Client: The target is a site-specific integrase from Blautia, possibly just one domain of it, and the binder is a 66-residue minibinder.
Target sequence: MSRKKAKKILFFSKTLDFLEHYLPEQSLKSRNTIETYRDALTVFRRYVTDTMNLSLRTFGFEDCTHEFLLSYIELLHKNGNSETTCNNRLAAIRAYLWYAADCDISLQSAALTASRVPFLKAPKLTREVIPDDALKALLSAHRILR
Starting binder sequence: SKTRSFQLADNIRLTFVYDKEKRDTNVYLYVGDKRYALLTFGALIFEDEPDEALVEKVRRVIRENQ
All structures and binding effects discussed here are modelled in silico, judged from the predicted interface, and none is measured. Take A37F/T40E first. Both residues sit on the binder's strand 4, where A37's backbone hydrogen-bonds to the target's T126 and E128, and T40 pairs backbone to backbone with the target's K124. What would you expect if this mutant were tested against the target?

Consultant: Expect much weaker binding, by prediction. The model no longer settles on a trustworthy placement for the binder, so the new contacts can't be read and they don't explain the loss. Two substitutions arrive together, so neither can be blamed alone. The starting design remains the running best.

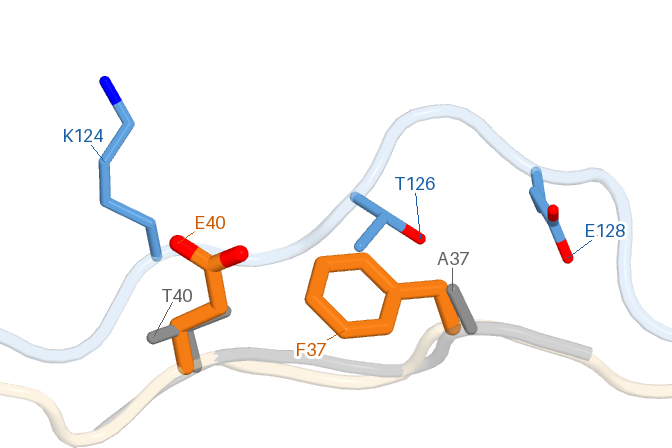
A37F and T40E in close-up, with the old side chains gray, the new ones orange, and the target's K124, T126 and E128 blue. Each close-up shows one of several predicted models, with close polar atoms joined by dashes; some don't hold up in repeat predictions, and the text doesn't count them.

Client: Next, A37Y/L38R, again on strand 4. L38 pairs with the target's T126 through its backbone and rests its side chain on the target's I130. Would this mutant bind the target less well than the running best?

Consultant: Yes, less well, according to the model, and by a clear margin. The placement is again unreliable. A likely contributor is the arginine, which brings a positive charge to a spot where a greasy leucine met a greasy isoleucine. A37Y may share the blame.

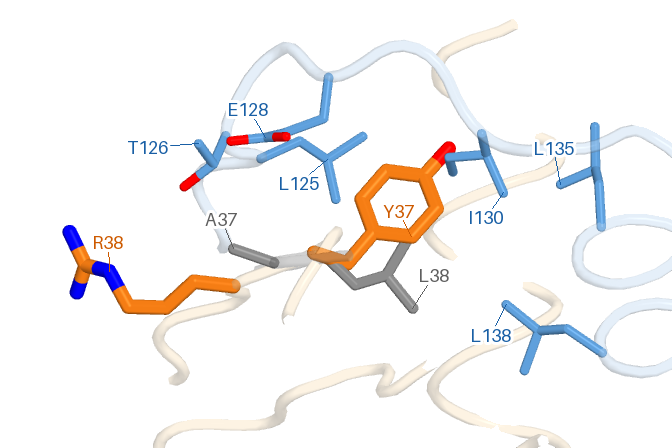
A37Y and L38R in close-up, with the target's L125, T126, E128, I130, L135 and L138.

Client: Now keep L38R but pair it with Y36I. In the running best, Y36 lies against the target's I130 and P131, one residue before L38 on the strand. True or false: relative to the running best, Y36I/L38R would favor binding to the target.

Consultant: False; it is predicted to disfavor binding, and heavily. No dependable pose comes out, so there are no new contacts to compare. The charge at 38 is again a plausible problem, and isoleucine also gives up the tyrosine's broad aromatic ring. The pair doesn't show how much each one costs.

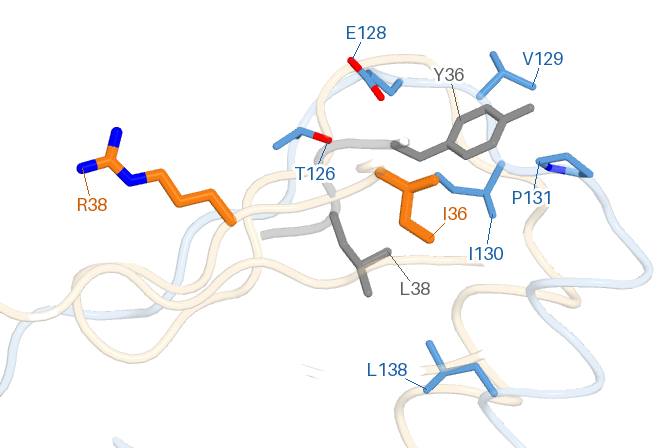
Y36I and L38R in close-up, with the target's T126, E128, V129, I130, P131 and L138.

Client: Move to D24E/L44P. D24 is on strand 3 and L44 is in the loop after strand 4, and neither has a steady contact with the target. Would D24E/L44P be a gain or a loss for binding to the target?

Consultant: A gain, a plain one by prediction, so both substitutions are carried forward into a new running best. E24's side chain now hydrogen-bonds to the target's N81, S82 and T85, while P44 still touches nothing steadily. The binder also shifts: K22 reaches the target's G80 and N81, and L8 reaches A141, but L39 leaves L125. The likely reason is that glutamate is longer than aspartate and can reach those polar groups, though P44's share is unknown.

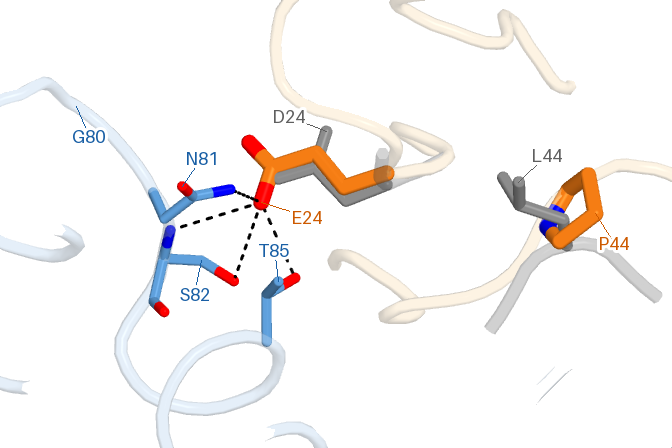
D24E and L44P in close-up, with the target's G80, N81, S82 and T85.

Client: On that new background, try T25A/T40E. T25, on strand 3, has no steady contact, and T40 now lies against the target's S82. What would you expect from this mutant against the target?

Consultant: Expect weaker binding, plainly so in the model. A25 still touches nothing, and E40 pairs through its backbone with the target's K124. L39 regains the target's L125, but K22 loses G80 and R23 loses its backbone hydrogen bond to R89. Contacts are traded in both directions, so they don't settle why the result is worse. The running best is unchanged.

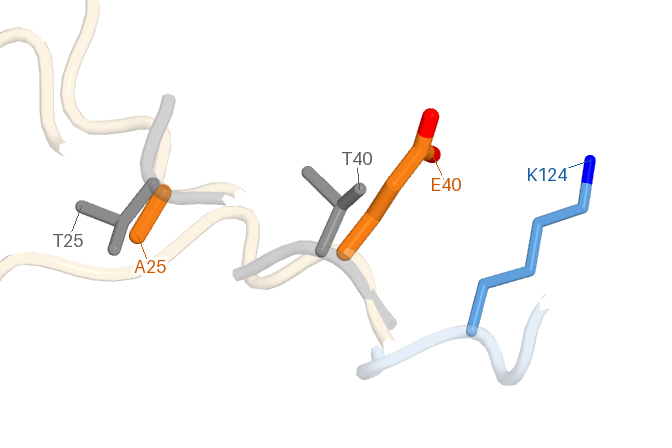
T25A and T40E in close-up, with the target's K124.

Client: S1M/K34Q changes two places that don't touch the target: S1 at the binder's loose start, and K34 at the beginning of strand 4. Would this mutant bind the target less well than the running best?

Consultant: Yes, much less well, as predicted. M1 and Q34 make no steady contact either. Elsewhere, F6 no longer rests on the target's R146, and L8 no longer reaches A141. Those losses are real in the model, but nothing visible links them to either substitution, so the cause stays open.

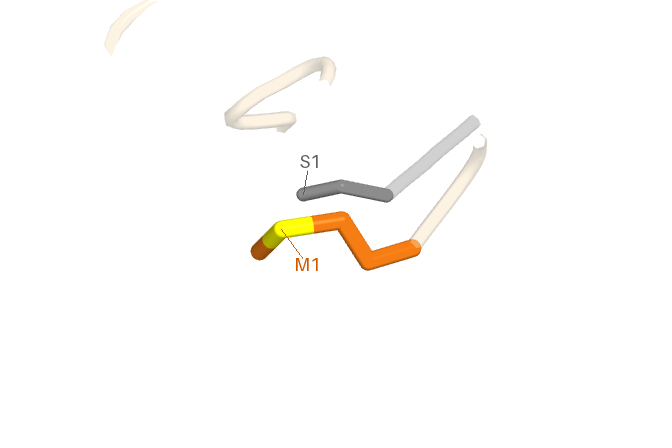
S1M in close-up, with no target residue near enough to be drawn.

Client: What about E24D/V55A? E24 holds the hydrogen bonds to the target's N81, S82 and T85, and V55, on the binder's helix, rests on the target's I144. True or false: relative to the running best, E24D/V55A would favor binding to the target.

Consultant: False; it is predicted to disfavor binding, by a clear margin. D24 swaps its hydrogen bonds for a salt bridge with the target's K121, and A55 only grazes I144. The binder shifts as well, and K22 loses G80. Both new side chains are shorter than the old ones, so lost reach is a reasonable inference, with the two effects not separated.

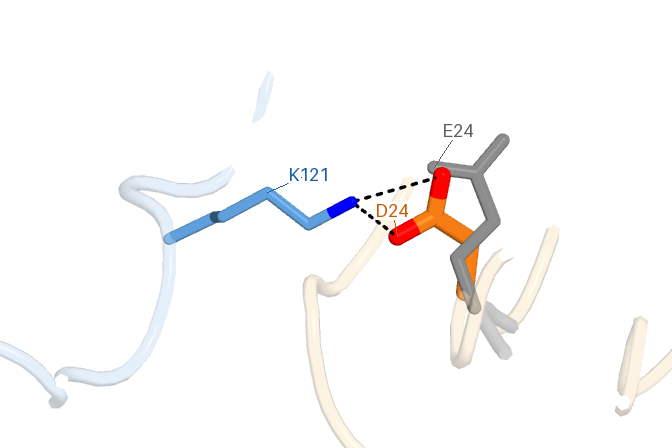
E24D in close-up, with the target's K121.

Client: L8A/L38F, then. L8, on strand 1, packs among the target's L138, A141 and I144. L38 pairs with T126 and sits on I130. Would L8A/L38F be a gain or a loss for binding to the target?

Consultant: A loss, and a large one in the model. F38 spreads over the target's L125, I130, L135 and L138, but its backbone pairing with T126 is gone. A8 merely skims the surface that L8 filled. Alanine is probably too small to cover that greasy patch, and the extra contact from F38 doesn't make up the difference.

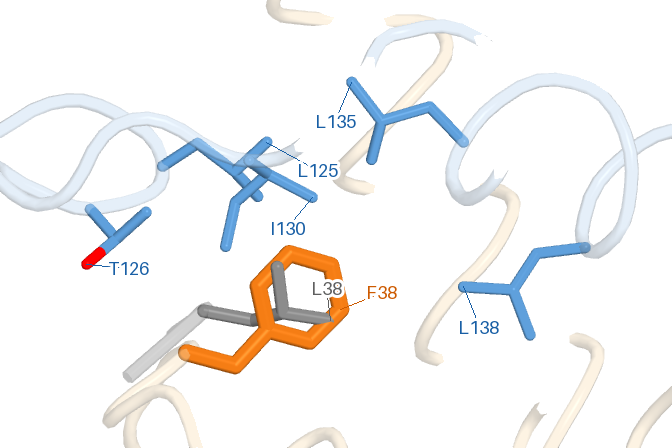
L38F in close-up, with the target's L125, T126, I130, L135 and L138.

Client: R4T/R23S removes two arginines. R4, on strand 1, sits near the target's like-charged R146. R23, at the start of strand 3, forms a salt bridge with the target's D39 and hydrogen-bonds through its backbone to R89. What would you expect here?

Consultant: Expect much weaker binding, by the model's estimate. Neither T4 nor S23 keeps a steady contact, and the neighboring K22 drops away from the target's G80 and N81. Serine is short and uncharged, so it can't replace the salt bridge to D39, which likely matters. R4T is not cleared, only less obviously at fault.

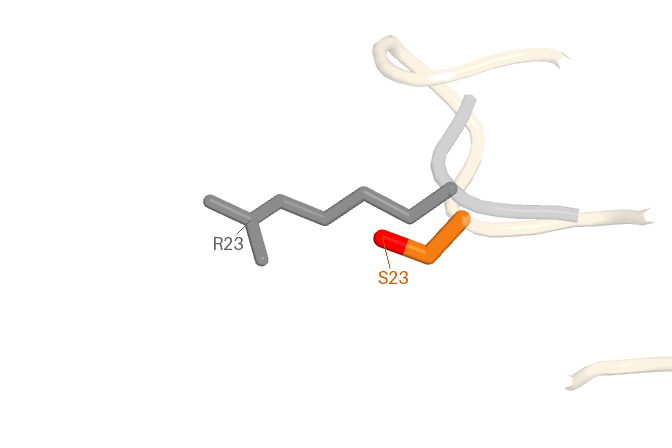
R23S in close-up, with no target residue near enough to be drawn.

Client: L8K/R59K puts lysine in two places. L8 packs on the target's L138, A141 and I144. R59, on the helix, uses its side chain to hydrogen-bond to the backbone of L138, L139 and A141. Would this mutant bind the target less well than the running best?

Consultant: Yes, less well, and plainly so in the prediction. K8 still touches L138 and A141 and adds a hydrogen bond to the backbone of the target's R143. K59 keeps its bonds at L139 and A141 but loses the one at L138. The binder shifts, and F6 leaves R146. A charged lysine is probably a poor stand-in for leucine on a greasy patch, though R59K came with it.

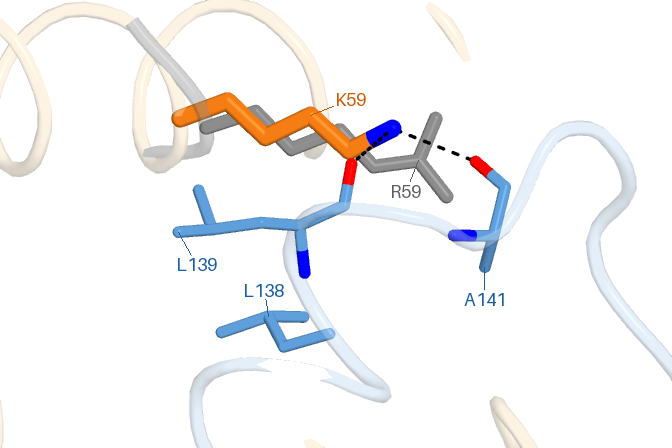
R59K in close-up, with the target's L138, L139 and A141.

Client: Now A37K/A43Y. A37's backbone bonds to the target's T126 and E128, and A43, in the loop after strand 4, only brushes the target's T36. True or false: relative to the running best, A37K/A43Y would favor binding to the target.

Consultant: False; binding is predicted to be about unaffected, so the pair isn't adopted. K37 keeps both backbone hydrogen bonds and also rests on T126, while Y43 settles on T36. The binder's E64 gains a salt bridge with the target's K124 too. Side 37 seems to tolerate a long, flexible side chain, but the added contacts bring no predicted benefit overall.

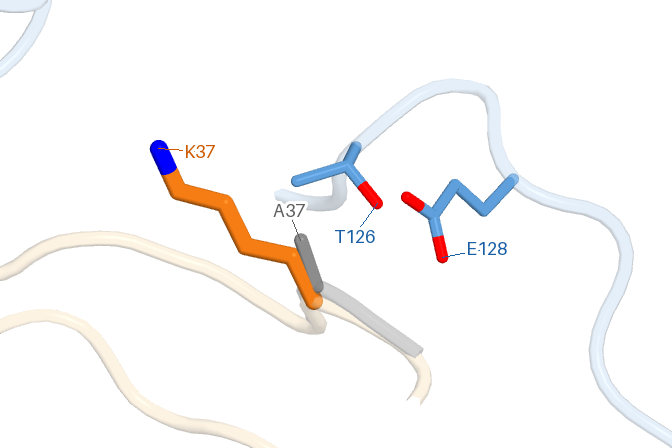
A37K in close-up, with the target's T126 and E128.

Client: Consider N26F/K34Q. N26 is on strand 3 and K34 on strand 4, and neither touches the target steadily. Would N26F/K34Q be a gain or a loss for binding to the target?

Consultant: A gain, and a large one by prediction. Both substitutions join D24E and L44P in the running best. F26 and Q34 still make no steady contact, but the binder shifts. K22's backbone now hydrogen-bonds to the target's K121, and R23 rests on P118 while its side chain bonds to the backbone of F119. The benefit is probably indirect, through the new placement. The pair isn't separated, and K34Q also appeared beside S1M in a losing mutant.

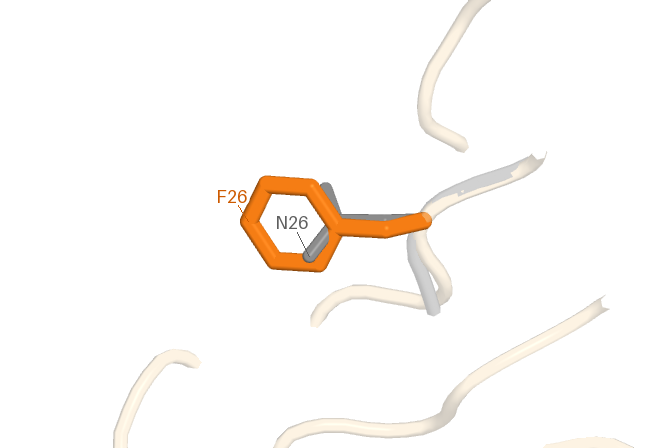
N26F in close-up, with no target residue near enough to be drawn.

Client: From this new running best, try Q7W/F46N. Q7, on strand 1, pairs backbone to backbone with the target's L145 and packs on it. F46, in the loop before the helix, covers the target's K78. What would you expect?

Consultant: Expect much weaker binding, in the model's view. W7 keeps the pairing and reaches R146 as well, but N46 barely meets K78. R23 loses its bond to F119, and G42 loses its backbone bond to the target's E83. Asparagine is smaller than phenylalanine and polar, so it likely covers K78 poorly, though Q7W could also contribute.

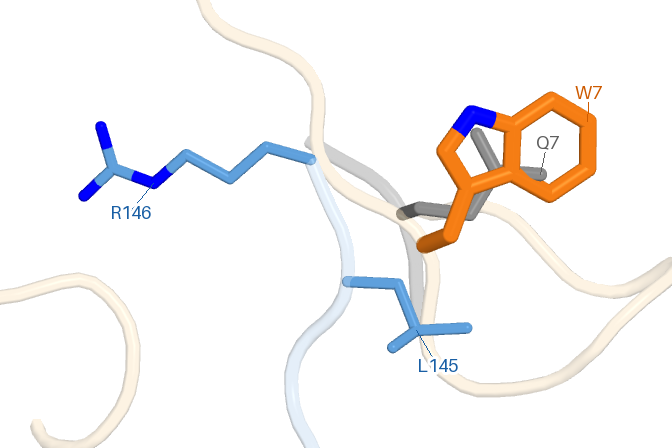
Q7W in close-up, with the target's L145 and R146.

Client: V58F/V61K alters the helix face. V58 packs on the target's L138, and V61 on P123. Would this mutant bind the target less well than the running best?

Consultant: Yes, far less well, as modelled. F58 has no steady contact and K61 only grazes P123. R60 also loses its salt bridge with the target's E83. The larger ring may not fit where valine did, and lysine's charge gains nothing beside a proline. Which one does more harm is unclear.

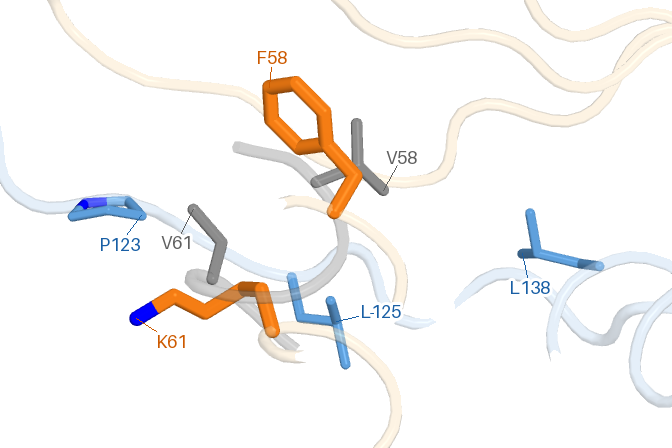
V58F and V61K in close-up, with the target's P123, L125 and L138.

Client: L14I/F46R next. L14, on strand 2, only grazes the target's L138, while F46 covers K78. True or false: relative to the running best, L14I/F46R would favor binding to the target.

Consultant: False; it is predicted to disfavor binding strongly. I14 grazes L138 just as L14 did, and R46 hardly touches K78. R23 and G42 again lose their hydrogen bonds to F119 and E83. Placing a positive arginine near a positive lysine is a likely problem, but L14I was changed at the same time.

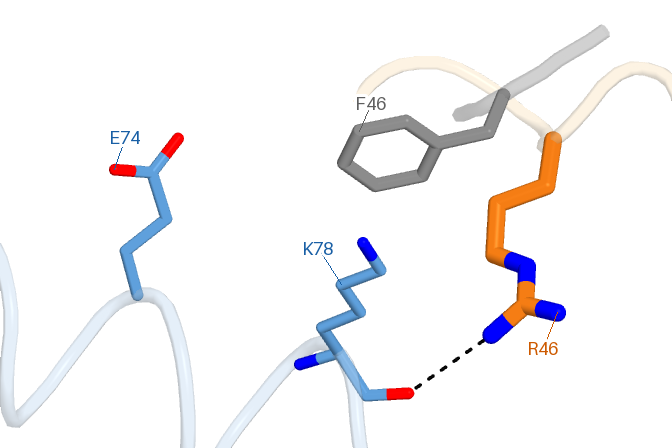
F46R in close-up, with the target's E74 and K78.

Client: How about R23K/R59H? R23 rests on the target's P118 and bonds to the backbone of F119. R59 bonds to the backbone of L138 and A141 and packs on L139. Would R23K/R59H be a gain or a loss for binding to the target?

Consultant: Neither one; the prediction is about level, and the running best stays. K23 keeps P118 but loses the bond to F119. H59 keeps L138 and L139 but loses the bond to A141. Meanwhile L14 and L38 pack on L138. The new contacts seem to offset the lost ones, and both replacements can still offer polar groups.

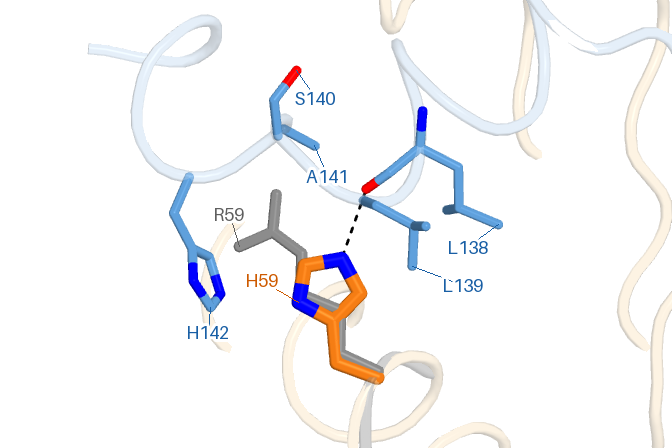
R59H in close-up, with the target's L138, L139, S140, A141 and H142.

Client: K57S/R60K is also on the helix. K57 lies along the target's H77 and K78, and R60 rests on S82 and forms a salt bridge with E83. What would you expect?

Consultant: Expect much weaker binding, computationally speaking. The model finds no reliable placement, so the new contacts are unknown. Serine is much shorter than lysine and probably can't cover H77 and K78. K60 keeps the positive charge, so its part in the loss is harder to judge.

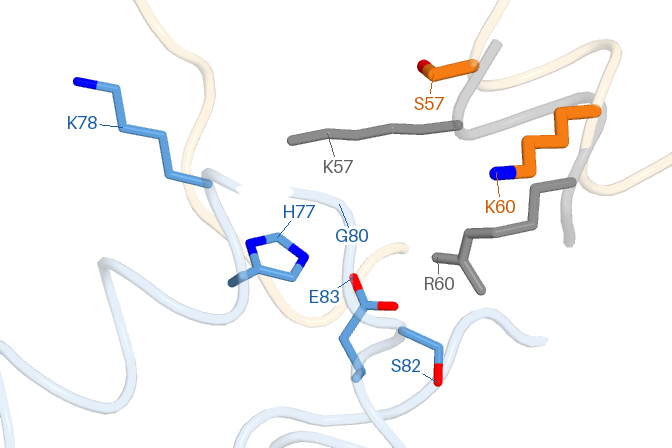
K57S and R60K in close-up, with the target's H77, K78, G80, S82 and E83.

Client: Try L38Y/F46K. L38 pairs with the target's T126 and packs on I130, and F46 covers K78. Would this mutant bind the target less well than the running best?

Consultant: Yes, much less well, the model predicts, again without a pose worth reading. Lysine at 46 would set one positive charge near another at K78, and tyrosine adds a polar group to a greasy site. Either could contribute.

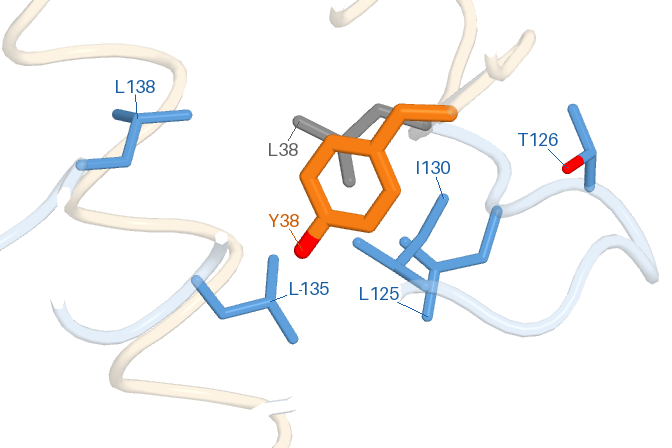
L38Y in close-up, with the target's L125, T126, I130, L135 and L138.

Client: And A37H/L38Q, with A37 bonded through its backbone to T126 and E128, and L38 on T126 and I130? True or false: relative to the running best, it would favor binding to the target.

Consultant: False; it is predicted to disfavor binding by a large margin. Locally, little changes: H37 and Q38 keep the backbone bonds, and Q38 still touches I130. Farther off, R23 loses F119 and G42 loses E83. Polar glutamine is probably a weaker partner for I130 than leucine, but the contacts don't fully account for so large a drop.

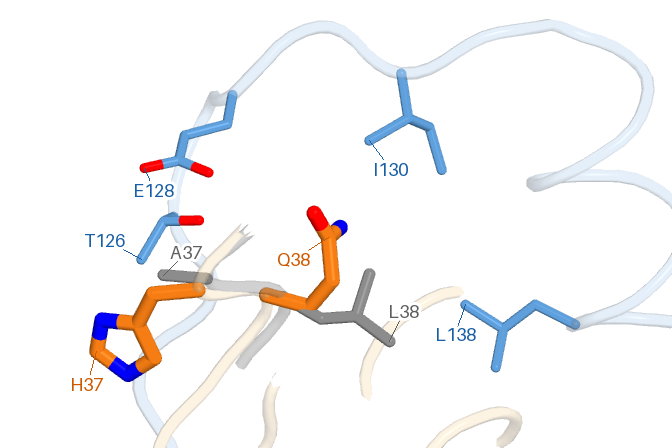
A37H and L38Q in close-up, with the target's T126, E128, I130 and L138.

Client: Which design stands as the overall best?

Consultant: The one carrying D24E, L44P, N26F and K34Q, predicted to bind far better than the start.
Final binder sequence: SKTRSFQLADNIRLTFVYDKEKRETFVYLYVGDQRYALLTFGAPIFEDEPDEALVEKVRRVIRENQ

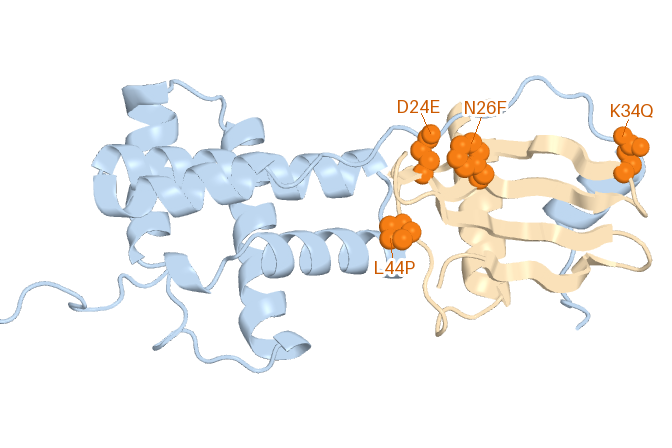
The whole final complex, target pale blue and binder pale orange, with the side chains that differ from the start as orange spheres.

Client: So what does this target want from a binder?

Consultant: The predictions favor a strand edge that pairs with the target's 124–128 stretch, with greasy side chains beside it. Leucine at 38 is the clearest case: arginine, phenylalanine, tyrosine and glutamine all appear only in losing mutants, though always with a partner. Position 37 works mainly through its backbone. Lysine there is tolerated alongside A43Y, while the aromatic replacements and histidine sit in losing pairs. T40E loses in both of its pairings.

Around the target's L138, A141 and I144, the predictions favor medium-sized greasy side chains, with leucine at 8 and valine at 55 and 58. Shrinking, charging or enlarging them coincides with losses. At 46, phenylalanine over K78 looks preferable to asparagine, arginine or lysine, so avoid small polar or positive replacements there.

Polar anchors matter too. Glutamate at 24 is favored over aspartate, and a positive side chain at 23 over serine, with lysine passing when paired with R59H. On the helix, keep K57 over H77 and K78, and R60 near E83. Position 59 has some freedom, since histidine is tolerated in that same pair.

Finally, look beyond direct contacts. N26F/K34Q helps in the model without touching the target, apparently by shifting the binder, and S1M/K34Q hurts without touching it either. Check the whole predicted placement after every substitution, and test paired changes singly before crediting either one.